The target is the arsenical resistance operon repressor from Pseudomonadota.

Target sequence: MDTQALFDALVDSTRRRILALLANQGELCVCELTAALDEIQPKISRHLGVLKDAGLVSSRREGTWMHYRLAAALPRWAVTLLALLPEAAVPELRTDLKRLKSMSGRPERTLA

Starting minibinder sequence: MSEKEKKYRRLAKDILEEMIEEIQSKDFEKFANMIISNDDYLELFGMLIVAAMKAPKKKSEKEIKELFKEIFEHYYKEQNQ

Here is the predicted structure of the unmutated complex.
Amino acid sequence: MDTQALFDALVDSTRRRILALLANQGELCVCELTAALDEIQPKISRHLGVLKDAGLVSSRREGTWMHYRLAAALPRWAVTLLALLPEAAVPELRTDLKRLKSMSGRPERTLA
Amino acid sequence: MSEKEKKYRRLAKDILEEMIEEIQSKDFEKFANMIISNDDYLELFGMLIVAAMKAPKKKSEKEIKELFKEIFEHYYKEQNQ
Repeated sequence: MDTQALFDALVDSTRRRILALLANQGELCVCELTAALDEIQPKISRHLGVLKDAGLVSSRREGTWMHYRLAAALPRWAVTLLALLPEAAVPELRTDLKRLKSMSGRPERTLA
Repeated sequence: MSEKEKKYRRLAKDILEEMIEEIQSKDFEKFANMIISNDDYLELFGMLIVAAMKAPKKKSEKEIKELFKEIFEHYYKEQNQ
């Protein structure tokens, strides 16, 4: 993982909000992220591409939906850095979670 | 540029310059200078410093420097696998 690519991914507040949501929720689809962030889908999809290219998230297709989660093989220093972000740099997290919980039409989730 | 953003960048730069002199490693100096040359990275690291200080009364300047050292050491270790 390139340190510069990681820092480039983290300097954007929207990408920090995406990472905080994924850390909190585990896995989310693009529609859920769009609703939580109150943004348009093309913008969110572009940010997810940057995060995936940096090695911070992974994606999988389930039916017609793309789902995203934090990458499974993050180096330990990256995990430490991401743990600081919600308190340091994502003051929006509680509001984003509220929008997520209030959205209609969330994809059906299988409980573990 | 806001006063908050200026403060974050200055704080991060000052600490990293001190650490370059303290650690005296070309690998750390290269890492620190990459960050110092980029205002967005400086701001990010300034935000990390403030977060560490928000763990209130527990984070001294020495402890903040150890956080940056830990981040560098983890990164350096991963680069050399």

Every structure here is predicted, and every binding outcome is computed from those structures rather than measured.

## Candidate 1: I35L/H74F

In the binder, I35 on helix 2 rests against target F7, and H74 on helix 4 against target W77. With both mutated, predicted affinity drops sharply. No reliable binding pose emerges, and the effects of the two mutations cannot be separated here. The starting sequence remains the working design.

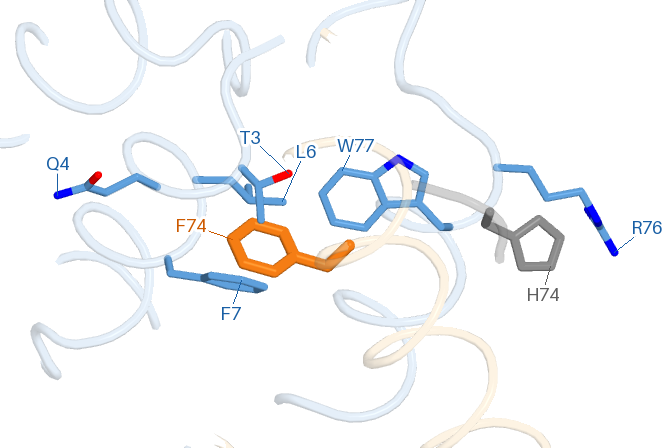
H74F near target F7 and W77, with the old side chain gray, the new one orange and target residues blue. Throughout, dashed lines are the polar contacts of just the one model drawn; the discussion ignores those that don't recur across predictions.

## Candidate 2: E70V/E78Y

Neither of these helix 4 glutamates makes steady contact with the target. The modelled interface after E70V/E78Y is more stable, and both mutations enter the working design. V70 now meets target W77, while Y78 lies against target M1 and D2. Elsewhere, binder Y41 gains a hydrogen bond to target Q4, and binder A51 reaches target L84. Valine plausibly suits the tryptophan's nonpolar face, though this comparison isolates neither mutation.

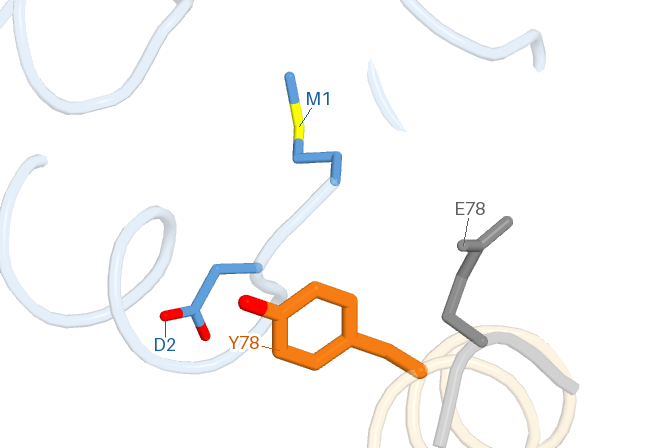
E78Y beside target M1 and D2.

## Candidate 3: A51V/I71H

Binder A51, on helix 3, touches target L84, and I71, on helix 4, touches target F7 and W77. The variant is predicted to bind far less tightly than the working design. It has no dependable pose. Valine may crowd a close contact, or histidine may be too polar for its aromatic neighbors.

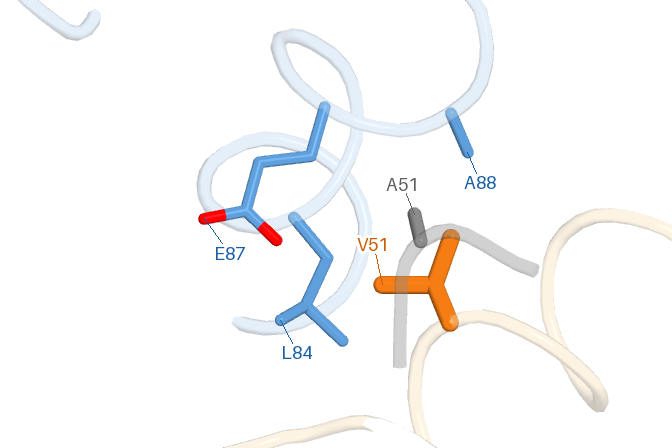
A51V with target L84, E87 and A88.

## Candidate 4: H74F

The binder histidine against target W77 now changes alone. The expected affinity trails that of the working design by a wide margin. The binder cannot be placed with confidence, so an aromatic ring is evidently not enough here. Histidine's smaller size or its polarity may matter.

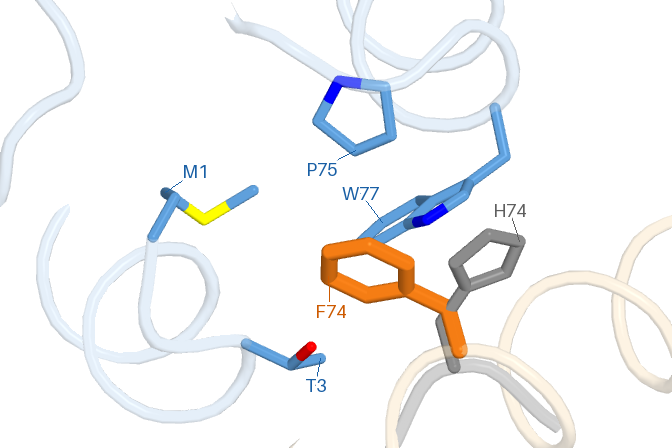
H74F with target M1, T3, P75 and W77.

## Candidate 5: D40F/M47I/I71V

On binder helix 3, D40 contacts target V11, and M47 contacts target R16 and A89. Binder I71 lies against target F7 and W77. Adding these mutations to the working design greatly loosens its predicted grip. With no trustworthy pose, the cause is unclear, although the shorter valine could leave a gap beside the target's rings.

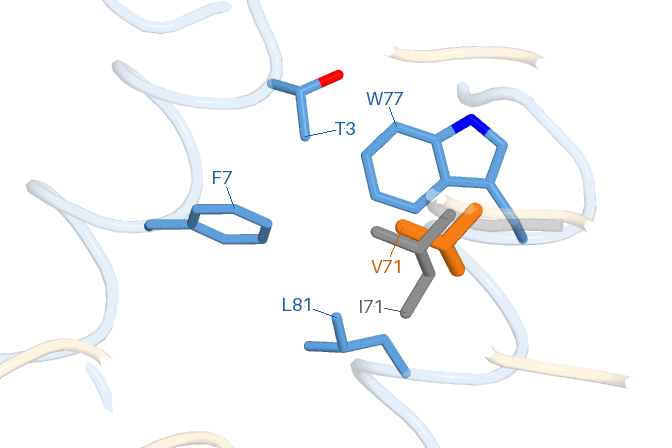
I71V among target F7, W77 and L81.

## Candidate 6: V50D/A51Y/I71F

Binder V50 and A51 meet target A88 and L84 respectively, while binder I71 meets target F7 and W77. Computed affinity falls steeply, and no convincing complex forms. A new charge and two bulky rings may be more than this nonpolar surface can accommodate.

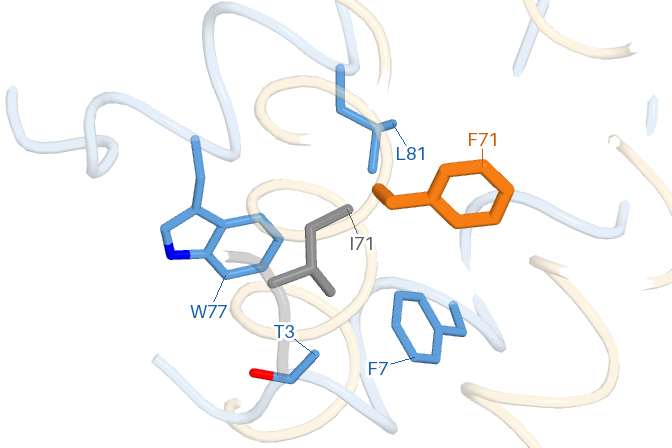
I71F among target F7, W77 and L81.

## Candidate 7: Y8W/Y41I

Y8, on binder helix 1, only grazes target A88. Y41, on helix 3, contacts target Q4, F7, D8 and V11, with hydrogen bonds to Q4 and D8. The interface after Y8W/Y41I is predicted to be much less stable, and its geometry is uncertain. Y41I is the likelier cause, since isoleucine has neither a broad ring nor a hydrogen-bonding group.

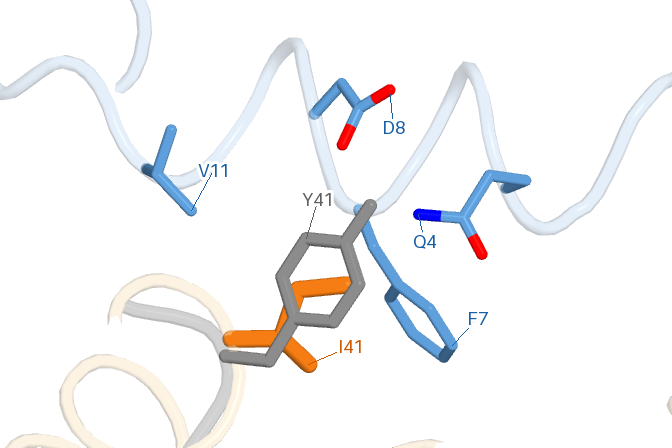
Y41I with target Q4, F7, D8 and V11.

## Candidate 8: H74F/Y78Q

Binder H74 sits against target W77, and binder Y78 against target M1 and D2. In the model, this variant binds far less tightly than the working design. The pose shifts: F74 touches target P75 and W77, and Q78 hydrogen-bonds to target T3 and the backbone of M1 and T3. Binder Y41 loses its bond to target Q4. Because H74F is damaging alone, the result says little about glutamine.

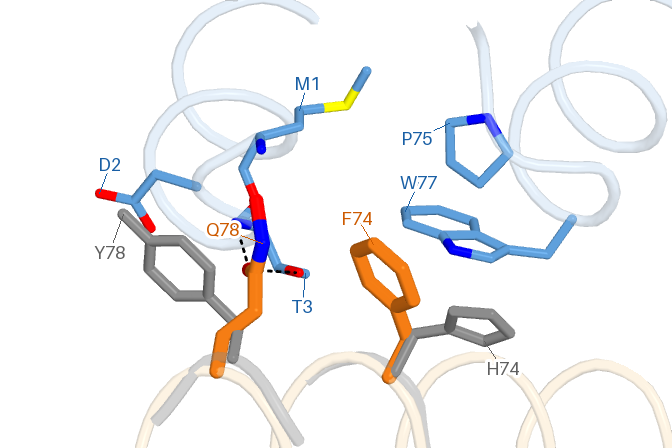
H74F/Y78Q with target M1, D2, T3, P75 and W77.

## Candidate 9: A52Y

A52, on binder helix 3, touches target L84. The predicted affinity with tyrosine falls far short of the working design's. Y52 still touches that leucine, so the contacts do not explain the loss. The site may have room only for a small side chain.

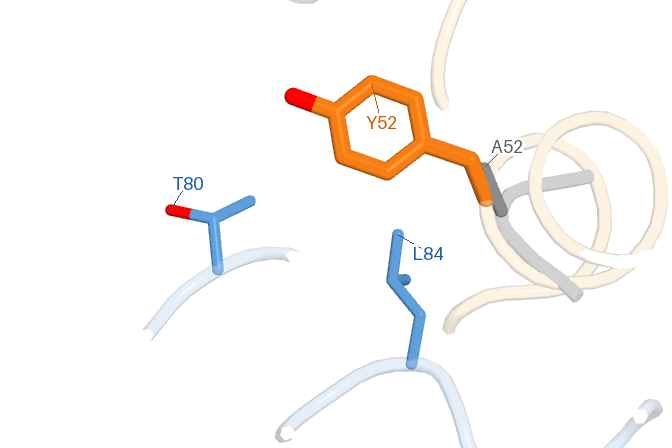
A52Y beside target T80 and L84.

## Candidate 10: L48Q/L67F/Y75F

Binder L48, on helix 3, contacts target L81. On helix 4, L67 and Y75 contact target T80 and T3 respectively. Together these mutations severely weaken the modelled hold on the target, leaving no reliable pose. Polar glutamine facing a leucine is one suspect, alongside added bulk at 67 and a lost hydroxyl at 75.

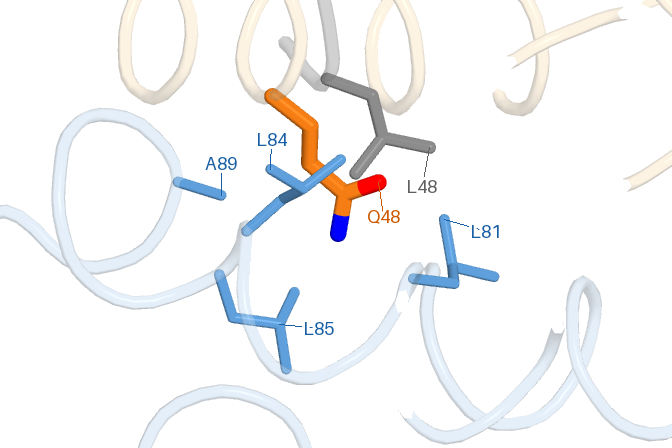
L48Q with target L81, L84, L85 and A89.

## Candidate 11: Y41F/L44M/M47I

Along binder helix 3, Y41 hydrogen-bonds to target Q4 and D8, L44 touches target F7 and L10, and M47 touches target R16 and A89. Predicted affinity goes far down, and the binder's placement is unresolved. The mutations look conservative, but phenylalanine cannot make tyrosine's hydrogen bonds, and the other two alter side-chain branching, which may disturb the fit.

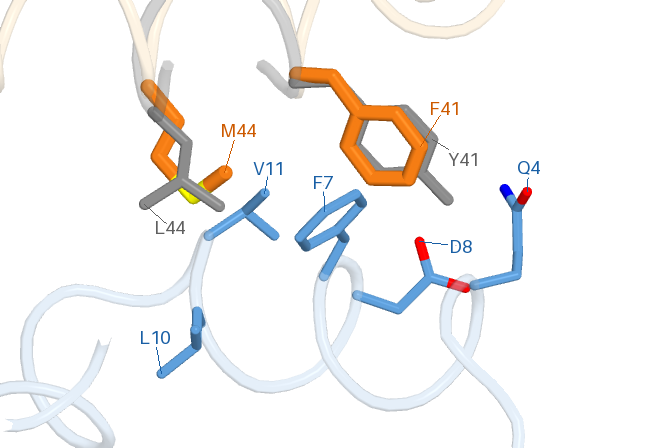
Y41F/L44M with target Q4, F7, D8, L10 and V11.

## Candidate 12: F45L

F45, on binder helix 3, lies against target F7. The computed interface after F45L is less stable. L45 keeps the contact, which suggests that leucine can reach the target's ring but covers it less well than phenylalanine does.

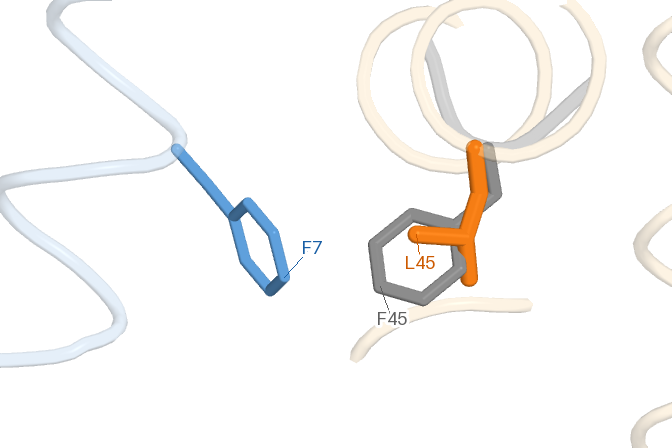
F45L beside target F7.

## Candidate 13: F31M/D40Y/M47Q

F31, on binder helix 2, contacts target F7. Binder D40 meets target V11, and binder M47 meets target R16 and A89. The variant is expected to bind much less tightly than the working design. No clear pose is found. Losing an aromatic partner for target F7 may contribute, but either other mutation could be responsible.

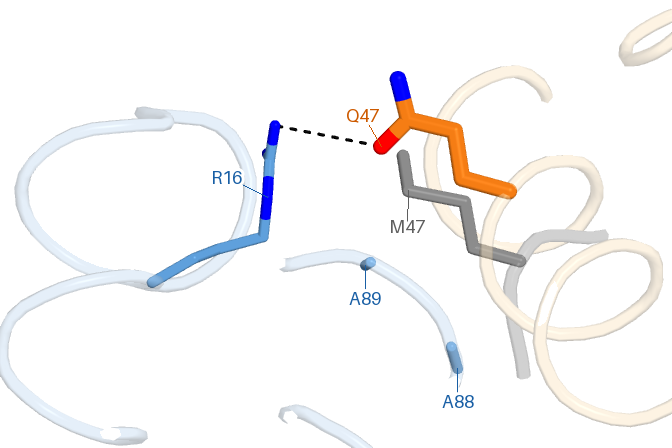
M47Q with target R16, A88 and A89.

## Candidate 14: Y78E

Binder Y78, which rests on target M1 and D2, reverts to glutamate. The predicted affinity exceeds that of the working design, and Y78E is kept.

E78 touches target D2 and T3 and hydrogen-bonds to both the side chain and backbone of T3. These bonds plausibly outweigh repulsion from the nearby target D2. Binder L44 gains contact with target V11, while binder Y41 and A51 lose target Q4 and L84 respectively. The working design now differs from the start only by E70V, so valine improves the prediction without help from tyrosine.

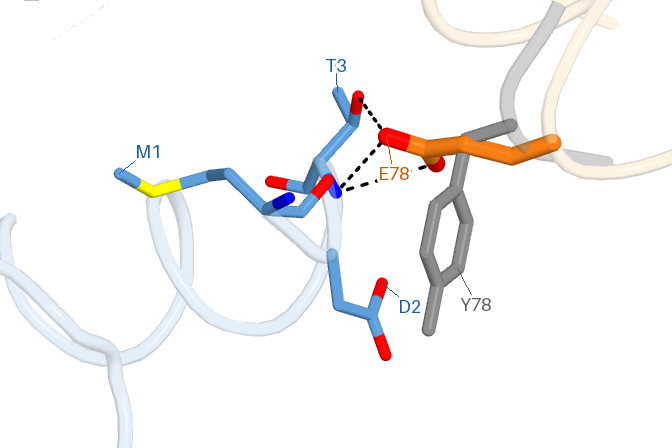
Y78E with target M1, D2 and T3.

## Candidate 15: L44D/L67Q/H74I

Binder L44 covers target L10 and V11, while binder L67 and H74 meet target T80 and W77 respectively. Grafting these mutations onto the working design greatly loosens its predicted grip, and no credible pose remains. Burying aspartate against nonpolar residues is probably costly, though the other mutations may also hurt.

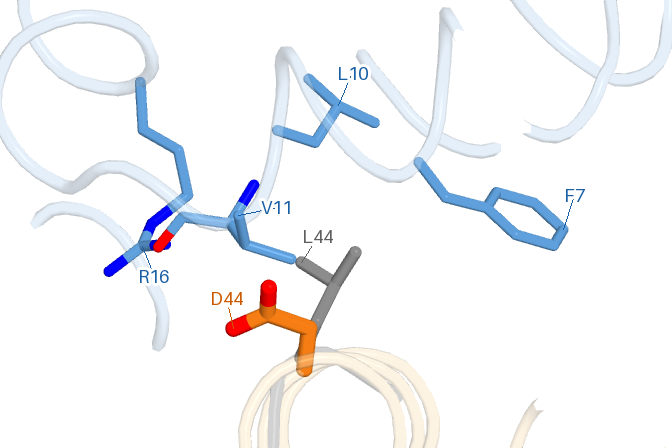
L44D with target F7, L10, V11 and R16.

## Candidate 16: L67A/E78G

Binder L67 touches target T80, and binder E78 hydrogen-bonds to target T3. Computed affinity drops heavily, with no well-defined complex. Both mutations strip away side-chain atoms at the interface, and glycine may also fray the end of helix 4.

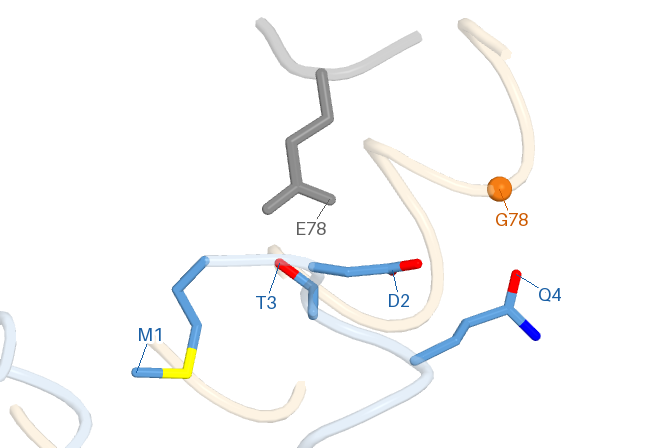
E78G with target M1, D2, T3 and Q4.

## Candidate 17: Y41W/K59M/I71M

Binder Y41 contacts target F7, D8 and V11, with a hydrogen bond to D8. K59, in a binder loop, has no steady target contact, and binder I71 touches target F7, W77 and L81. The interface after these mutations is predicted to be more stable, and all three join the working design.

W41 lies against target Q4, F7 and D8 and keeps the bond to D8. M71 touches only target W77, and M59 still has no steady contact. Binder Y75 gains a hydrogen bond to target Q4, while binder L44 loses target V11. Tryptophan may help by combining a larger ring with a hydrogen-bond donor, but no single mutation can be credited.

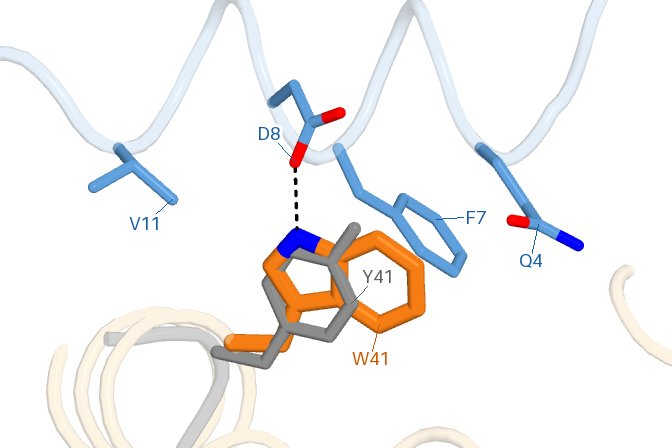
Y41W with target Q4, F7, D8 and V11.

## Candidate 18: F45D

Binder F45 now contacts both target F7 and L81. The F45D variant is modelled as binding far less tightly than the working design. It lacks a reliable pose. Aspartate probably both removes nonpolar contact and buries a charge, which fits the smaller loss seen with leucine.

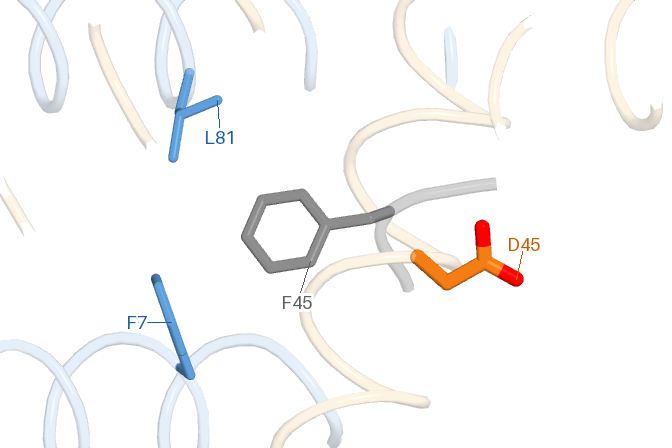
F45D beside target F7 and L81.

## Candidate 19: L48E

Binder L48 rests against target L84. The expected affinity with glutamate lags far behind the working design's. E48 makes no steady contact and the pose shifts, separating binder A51 from target E87 and binder H74 from target P75. A charge appears poorly suited to this leucine-rich face.

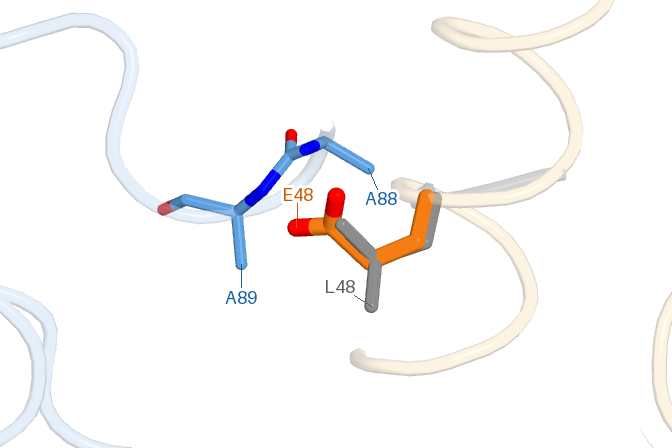
L48E with target A88 and A89.

## The resulting design

The best design is candidate 17, which carries Y41W/K59M/E70V/I71M relative to the start. It is predicted to bind far better than the starting sequence, and its interface is modelled with confidence.

Final sequence: MSEKEKKYRRLAKDILEEMIEEIQSKDFEKFANMIISNDDWLELFGMLIVAAMKAPKKMSEKEIKELFKVMFEHYYKEQNQ

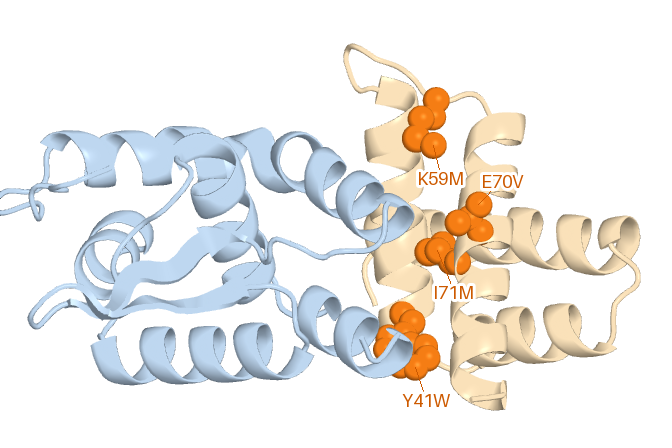
The whole final complex, with the target pale blue, the binder pale orange and the side chains that differ from the start as orange spheres.

## What this target wants

The predictions favor a largely nonpolar face on binder helices 3 and 4, with hydrogen bonds near the target's N-terminus. On helix 3, they favor a ring at 41 that covers target F7 and donates a hydrogen bond to target D8, as tryptophan and tyrosine do. Phenylalanine is preferred at 45, against target F7 and L81. Binder L44 and L48 cover target L10 and L84, while small alanines at 51 and 52 fit against target L84, E87 and A88.

On helix 4, the favored arrangement surrounds target W77 with binder L67, V70, M71 and H74, with the most direct evidence for valine and histidine. Binder Y75 and E78 add hydrogen bonds to target Q4 and T3.

Single mutations argue against acidic residues at binder positions 45 and 48, leucine at 45, tyrosine at 52 and phenylalanine at 74. Less certainly, because the mutations come in groups, the predictions also disfavor removing the hydrogen-bond donor at 41, charging 44, enlarging 51, or replacing M47 or L67.